Student: The target is the TnpV protein from Actinomycetes: MEGMTMNQFGADAEKHWKGIRAEEYALIEDPTRYFTELGERIAAEIERRTNEQERQQKAGQSEDFMANLAGLNNVAMTVRDDVMREMAFTEPGTTM

The starting nanobody is: QVQLVETGGGLVQPGGSLRLSCTASGFNGVVLSEHWVRQAPGKGLEWLSSINVYSGSTSYADSVKGRFTISRDNAKNTLYLQMNSLQPDDTAVYFCARQAFDSSGLIHIYWGQGTQVTVSS

In silico complex, binder last:
Amino acid sequence: MEGMTMNQFGADAEKHWKGIRAEEYALIEDPTRYFTELGERIAAEIERRTNEQERQQKAGQSEDFMANLAGLNNVAMTVRDDVMREMAFTEPGTTM
Amino acid sequence: QVQLVETGGGLVQPGGSLRLSCTASGFNGVVLSEHWVRQAPGKGLEWLSSINVYSGSTSYADSVKGRFTISRDNAKNTLYLQMNSLQPDDTAVYFCARQAFDSSGLIHIYWGQGTQVTVSS
């Protein structure tokens, strides 16, 4: 029965909606479920895009351990920012 | 609670093989990469191998190339190190490490507690 705990991406999205789109937030029937599921979709998209961008940019293929960590960090942080902007901070208006 | 747990260490004769496992639990963010590192008695940390969780690309330190193989089972959330042709100077505590998003949305390196490998005749 215990399914999901809200991840940080869902929590950040909920905080944004509570603060900036309070009227739209109030229309959500089950906000905890809504943002838990959104957080999971965001995490999946971050993983998917990081995989693609890392392959295209060949990040993490250096023989230098610290450079590989830094390269993957840069790709993943950029992807995270893009996905959060697109999926959490947009106004899809939506069928809530 | 975020946790990495290594298993599979032990005593082995020179020339022998061991497979180490590292099982992760309590992670709620995107995982980027995983690593094996060891510490021999009286020495500092030595990086051995890395795998990018995204691409599956692997890298190895020169000291273990051809003898050690890193791999991952995503379904079990488990990292492996197959160690062949072990010699006495491979004796060390072996740690796994994970690069992943933390609960604040930043990227962090997490470490396990380590497992002892002893190669002795």
């Amino acid at each position: 029965m215990e399914g999901m705990t809200m991840n940080q991406f869902g929590a950040d999205a909920e905080k944004h909606w509570k603060g900036i789109r309070a009227e739209e937030y109030a229309l959500i029937e089950d906000p905890t479920r809504y943002f838990t599921e959104l957080g999971e979709r965001i995490a999946a998209e971050i993983e998917r895009r990081t995989n693609e961008q890392e392959r295209q940019q060949k990040a993490g293929q250096s023989e230098d351990f610290m450079a590989n960590l830094a390269g993957l960090n840069n790709v993943a942080m950029t992807v995270r920012d893009d996905v959060m902007r697109e999926m959490a901070f947009t106004e899809p208006g939506t069928t809530m | 609670q975020v946790q990495l747990v290594e298993t599979g260490g032990g005593l082995v004769q020179p020339g022998g093989s061991l497979r180490l496992s590292c099982t992760a639990s309590g992670f709620n963010g995107v995982v980027l990469s995983e690593h094996w590192v060891r510490q021999a008695p009286g020495k500092g940390l030595e990086w051995l191998s890395s795998i990018n969780v995204y691409s599956g690309s692997t890298s190895y330190a020169d000291s273990v190339k051809g003898r050690f193989t890193i791999s991952r089972d995503n379904a079990k959330n488990t990292l492996y190190l197959q160690m062949n042709s072990l010699q006495p100077d491979d004796t060390a505590v072996y740690f796994c490490a994970r690069q992943a998003f933390d609960s604040s949305g930043l990227i962090h390196i997490y470490w396990g507690q380590g497992t002892q490998v002893t190669v002795s005749s």

All structures and binding effects here are predictions, not experimental findings. What does Y54F+F101I do in the first trial?

Tutor: The predicted effect is negative. In the starting binder, Tyr54 in CDR2 rests against target Asn51, and Phe101 in CDR3 against target Ile46, Ala76 and Arg80. The variant gives up a hydroxyl and an aromatic ring, and cannot be placed reliably. The starting design remains the incumbent, the best so far, on which the next trial builds.

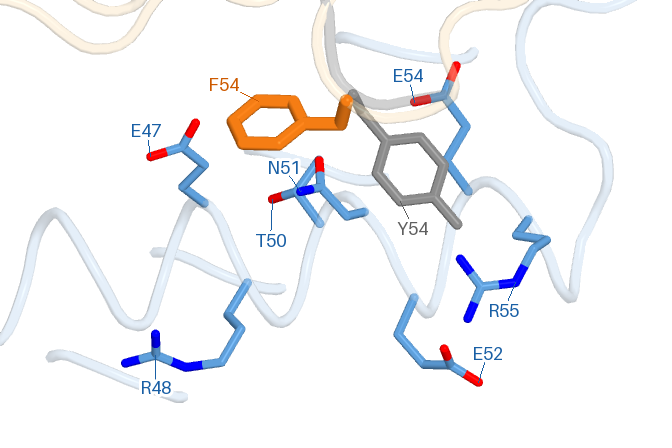
Y54F overlaid on the earlier pose near target Asn51, with the old side chain gray, the new one orange and target residues blue. Dashes in these pictures mark polar contacts in a single prediction; the text counts only contacts that most of the models share.

Student: What about V30I+F101L?

Tutor: It is less likely to bind, by the model. Binder Val30 in CDR1 touches target Ala43 and Glu47. Isoleucine adds bulk there, while leucine lacks Phe101's flat face. With the new pose uncertain, either could be responsible.

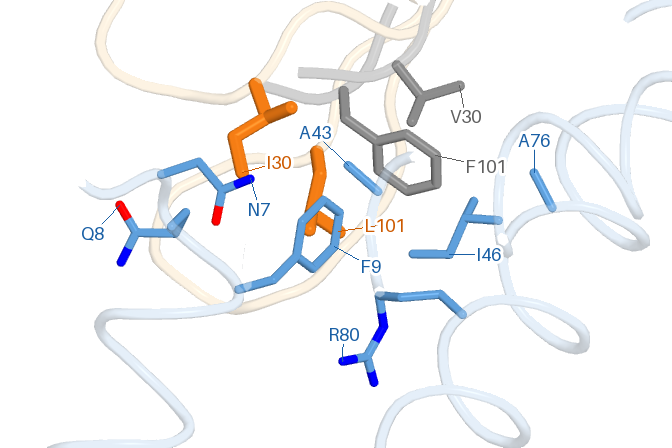
V30I and F101L among target Phe9, Ala43, Ile46, Ala76 and Arg80.

Student: And Y54F+F101L?

Tutor: The modelled interaction gets weaker, with no dependable pose. Leucine keeps binder position 101 hydrophobic, so shape may matter too, though the missing Tyr54 hydroxyl confounds that reading.

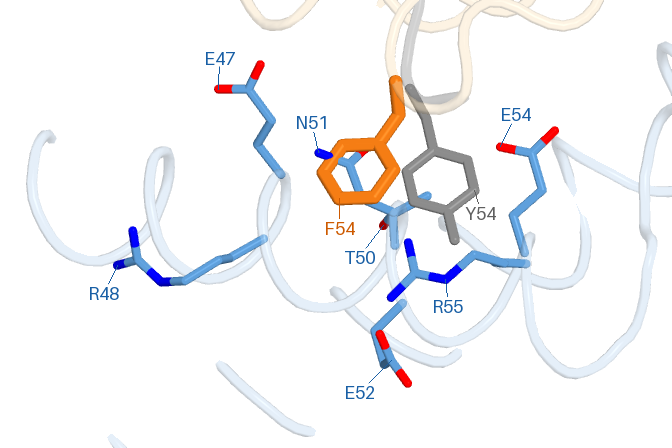
Y54F overlaid on the earlier pose beside target Glu47 and Asn51.

Student: How does N28P+I109P fare?

Tutor: It is predicted to destabilize the complex. Binder Asn28 only grazes target Thr5, while Ile109 in CDR3 leans on target Leu69. Prolines restrict the backbone and may distort these loops, but no trustworthy pose emerges to check.

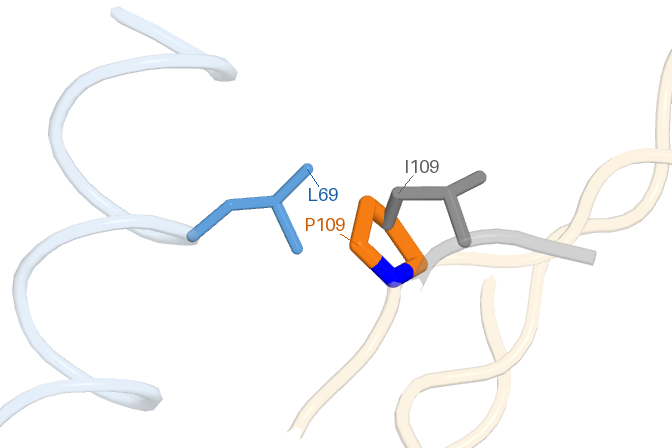
I109P beside target Leu69.

Student: What happens with L32A+Q99V?

Tutor: The modelled interface deteriorates. Binder Leu32 in CDR1 covers target Leu72 and Ala76, and Gln99 in CDR3 hydrogen-bonds to target Leu69's backbone. The new contacts are uncertain, but alanine has less reach and valine's side chain cannot form that bond.

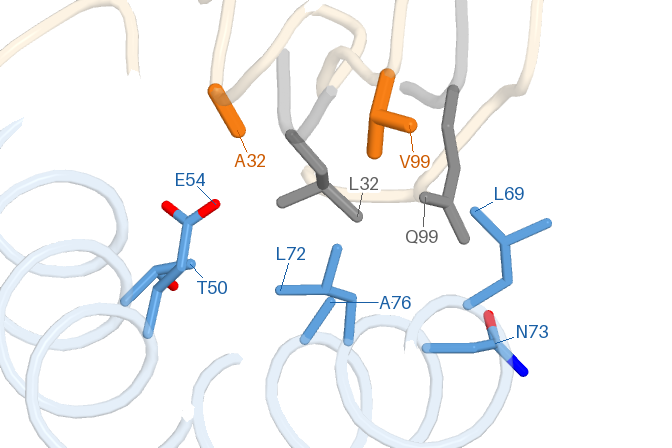
L32A and Q99V near target Leu69, Leu72 and Ala76.

Student: And S50Y+F101Y?

Tutor: Its predicted effect is negative, and its placement unclear. Binder Ser50 in CDR2 just brushes target Phe65. Tyrosine might crowd that spot, or the added hydroxyl at binder position 101 might suit its largely nonpolar surroundings poorly.

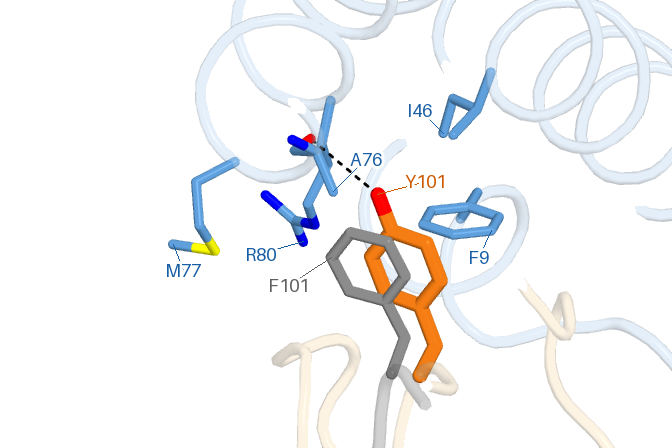
F101Y among target Phe9, Ile46, Ala76 and Arg80.

Student: What does Q99M+F101V do?

Tutor: Binding becomes less likely, by the model, and no pose is convincing. Methionine lacks the amide that bonds to target Leu69, and valine probably cannot span target Ile46, Ala76 and Arg80.

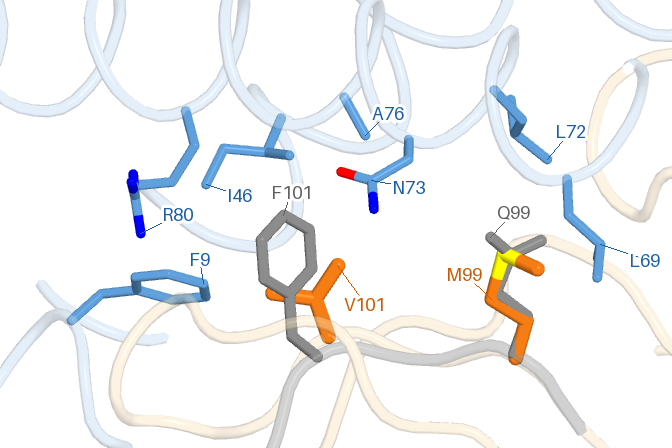
Q99M and F101V overlaid on the earlier pose near target Ile46, Leu69 and Ala76.

Student: How about I107R+I109F?

Tutor: The pair is predicted to destabilize the complex. Binder Ile107 in CDR3 lies against target Asn73 and Met77. A charge there, or a bulky ring beside target Leu69, may fit badly, though the variant's contacts are unresolved.

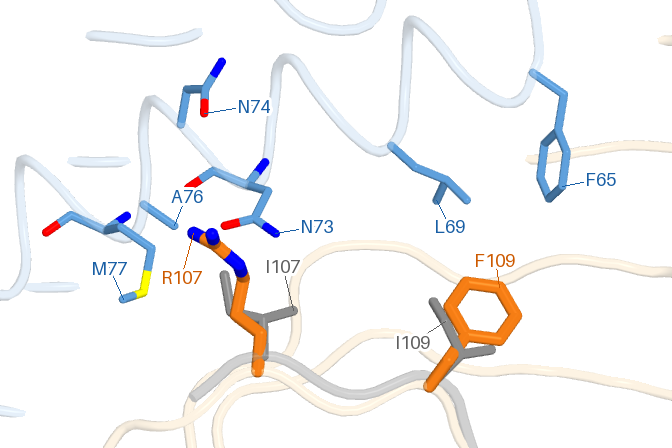
I107R and I109F overlaid on the earlier pose near target Leu69, Asn73 and Met77.

Student: And N28L+Q99Y?

Tutor: The modelled interaction weakens, again without a reliable pose. Binder Asn28 hardly engages the target, so replacing Gln99's slim amide with a ring beside target Leu69 is the likelier, unproven, cause.

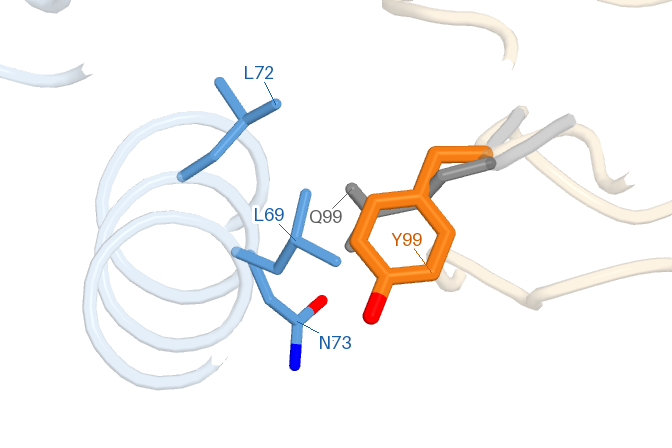
Q99Y near target Leu69, Leu72 and Asn73.

Student: What comes of Y54S+F101V?

Tutor: The modelled interface deteriorates, so the starting design is still the incumbent. Two contacting rings give way to small side chains, plausibly removing packing surface, and the binder's position becomes uncertain.

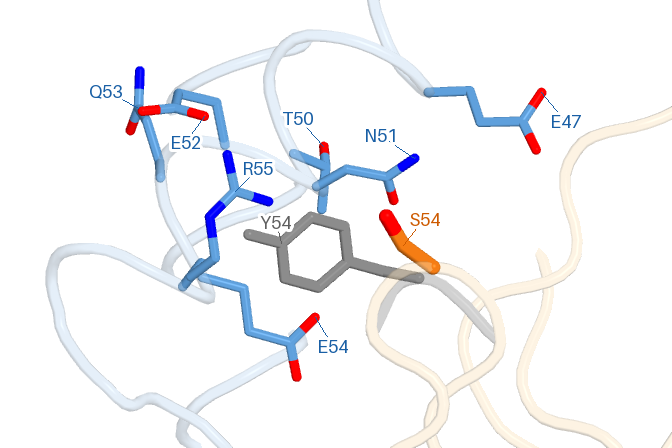
Y54S overlaid on the earlier pose near target Thr50 and Asn51.

Student: What about S33R+S55R?

Tutor: The predicted effect is strongly positive, making this the incumbent. Binder Ser33 in CDR1 only skimmed target Leu72, whereas Arg33 hydrogen-bonds to target Asn51 and forms a salt bridge with target Glu54. Binder Ser55 in CDR2 had no steady partner, whereas Arg55 makes a backbone hydrogen bond with target Glu47. Long, positive side chains plausibly suit this acidic helical face.

The pose also shifts. Binder Val30 leaves target Glu47 for Asn7, Gln8 and Phe9, binder Leu32 leaves target Leu72, and binder Gln99 loses its bond to target Leu69. Neither substitution can take sole credit.

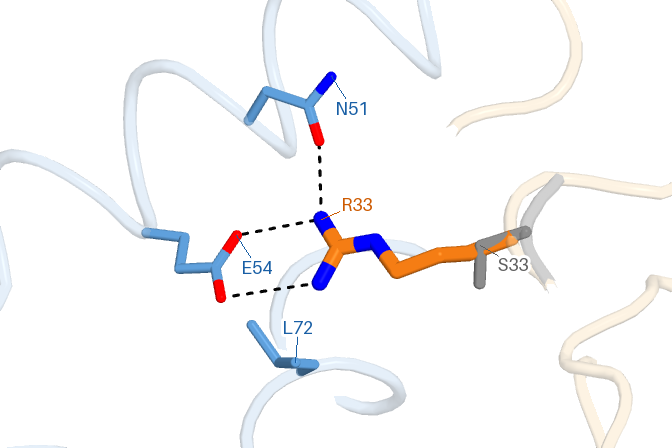
S33R near target Asn51, Glu54 and Leu72, with the old binder overlaid on the new pose.

Student: And N52A+I107M?

Tutor: The modelled interface improves, so both substitutions join the arginines in the incumbent. Binder Asn52 in CDR2 pressed against target Glu47, while alanine only grazes Glu47 and Asn51. Binder Met107 keeps target Asn73 and Met77 and adds Ala76, perhaps because its flexible chain follows the helix better.

Elsewhere, binder Gln99 regains its bond to target Leu69, and Phe101 reaches target Met77. Binder Val30 loses its backbone bond with target Gln8, and Leu32 its contact with target Ile46.

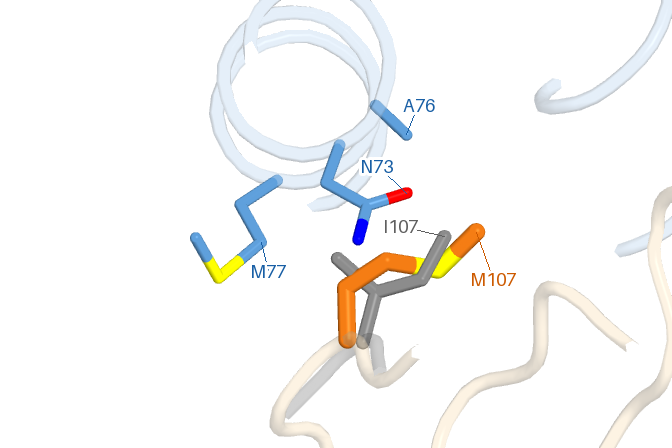
I107M against target Asn73, Ala76 and Met77.

Student: How does V30I+Y54I fare?

Tutor: It is less likely to bind than the incumbent, by the model. Binder Tyr54 now lies along target Ala43, Ala44 and Glu47 and hydrogen-bonds to target Glu40. Isoleucine keeps the packing but loses that bond, and binder Gln99's bond to target Leu69 also goes. Added contacts, including binder Ile30 with target Gln8, apparently do not compensate.

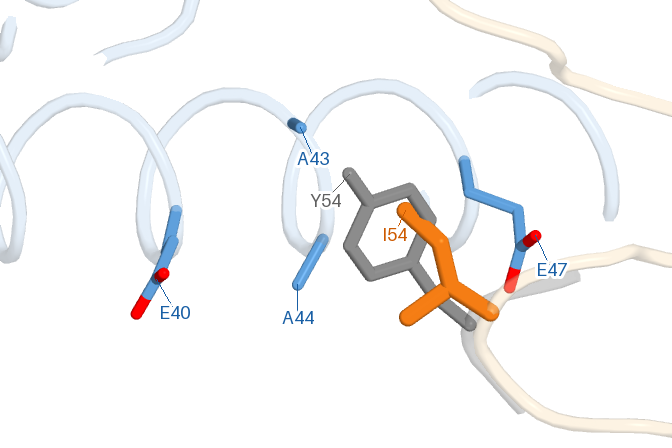
Y54I beside target Glu40, Ala43, Ala44 and Glu47.

Student: What does V53G+I109L do?

Tutor: It is predicted to destabilize the complex. The direct contacts do not explain why: binder Gly53 in CDR2 keeps the backbone bond with target Glu47, and Leu109 still meets target Leu69. A looser loop or altered shape may account for losses elsewhere, such as binder His35's contact with target Phe65.

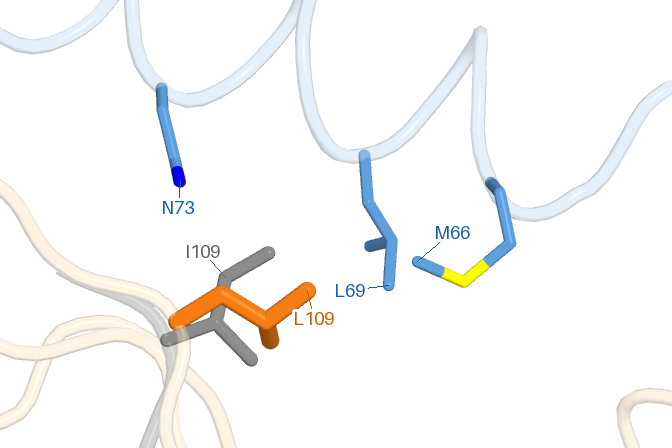
I109L near target Met66, Leu69 and Asn73.

Student: And Y54K+R55Y?

Tutor: The modelled interaction gets weaker. Binder Lys54 trades the hydrogen bond to target Glu40 for a salt bridge and loses target Ala43, while Tyr55 adds packing against target Ala44, Glu47 and Arg48. CDR3, however, loses its bond to target Leu69 and some contact with target Ala76 and Met77, which may outweigh those gains.

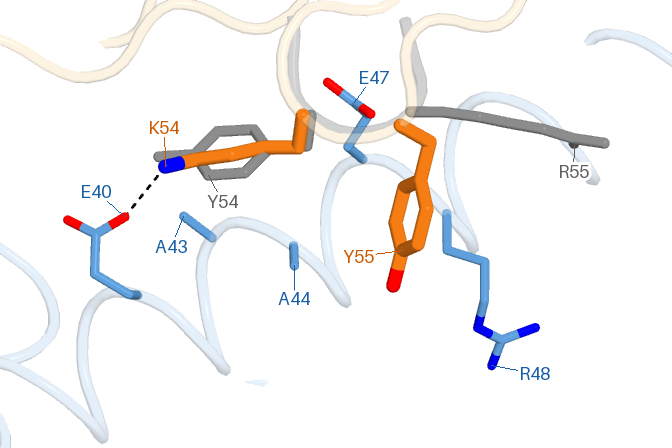
Y54K and R55Y along target Glu40, Ala44, Glu47 and Arg48.

Student: What happens with R33S+Y54W?

Tutor: The modelled interface deteriorates sharply. Binder Ser33 loses arginine's contacts with target Asn51, Glu54 and Leu72. Trp54 touches target Glu40 without hydrogen-bonding to it, and binder His35 and Gln99 let go of target Leu69. The lost salt bridge probably contributes, but this trial does not isolate it.

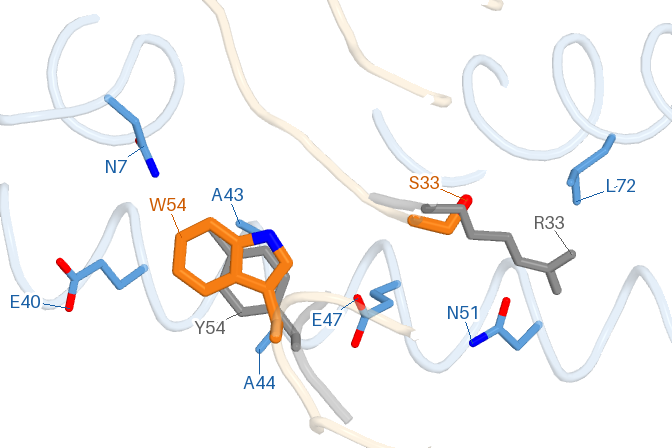
R33S and Y54W near target Glu40, Glu47, Asn51 and Leu72.

Student: How about Y54F+F101V?

Tutor: The predicted effect is strongly negative, with no credible pose. Binder Phe54 lacks the hydroxyl for target Glu40, and Val101 replaces a ring that now touches target Phe9, Ile46, Ala76, Met77 and Arg80. Two anchors may be failing together.

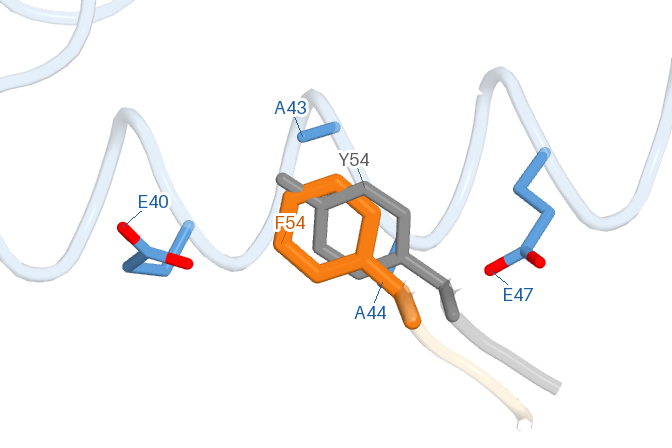
Y54F beside target Glu40, Ala43, Ala44 and Glu47.

Student: And L32A+I109P?

Tutor: That variant is far less likely to bind, by the model. Binder Leu32 rests on target Glu47, which alanine scarcely reaches. Pro109 still touches target Leu69, but binder His35 loses its contact there and Gln99 its hydrogen bond, suggesting a disturbed loop. Binder Arg55 also ends up near the like charge of target Arg48.

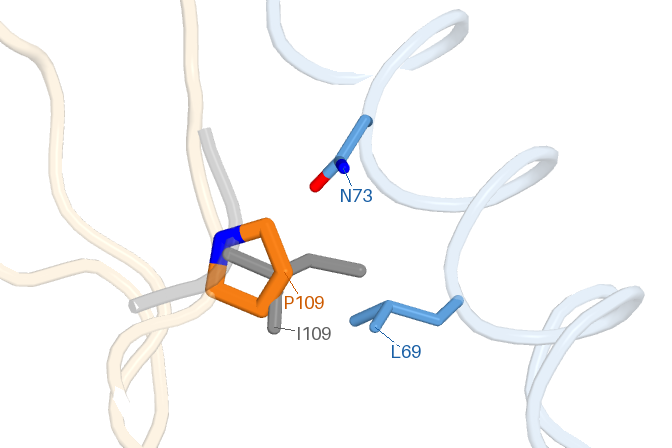
I109P near target Leu69 and Asn73.

Student: What does G29E+I109L do?

Tutor: The modelled interaction weakens. Binder Gly29 in CDR1 brushes target Gln8, while glutamate finds no steady partner. Leu109 keeps target Leu69, but binder Gln99's bond to it disappears, as does Arg33's contact with target Leu72. Lost glycine flexibility or leucine's different branching could be responsible.

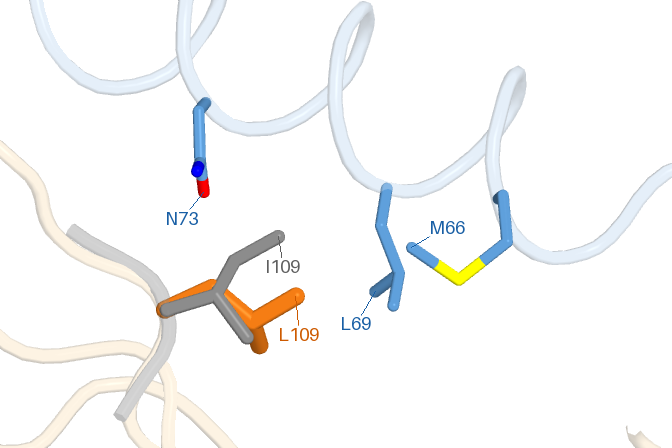
I109L beside target Met66, Leu69 and Asn73.

Student: Which design is best overall?

Tutor: The incumbent carrying S33R+N52A+S55R+I107M, which is predicted to be far more likely to bind than the start and has a confidently modelled interface.

Its sequence is: QVQLVETGGGLVQPGGSLRLSCTASGFNGVVLREHWVRQAPGKGLEWLSSIAVYRGSTSYADSVKGRFTISRDNAKNTLYLQMNSLQPDDTAVYFCARQAFDSSGLMHIYWGQGTQVTVSS

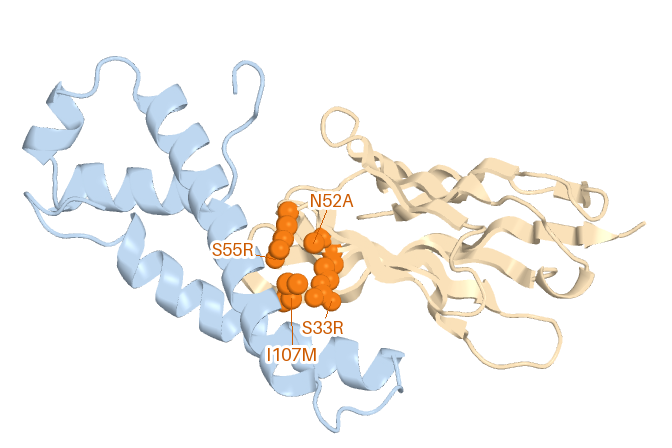
The final complex, with the target pale blue, the binder pale orange and the side chains from S33R+N52A+S55R+I107M as orange spheres.

Student: What does this target want from a binder?

Tutor: Along the target's acidic helix, the predictions favor binder Arg33 reaching target Asn51 and Glu54, binder Tyr54 offering its hydroxyl to target Glu40, and backbone bonds from binder positions 53 to 55 to target Glu47, with Arg55 and a small Ala52 in that loop.

In the binder's CDR3, they favor Phe101's ring between target Phe9, Ile46 and Ala76, flexible Met107 against target Asn73, Ala76 and Met77, and Gln99's amide and Ile109's branched chain at target Leu69. Binder His35, Val37 and Trp47 cover target Phe65.

They disfavor variants that replace binder Phe101, Tyr54, Gln99 or Ile109, shrink Leu32 or Arg33, or add loop prolines. Since every trial pairs two substitutions, each single-position preference remains an inference.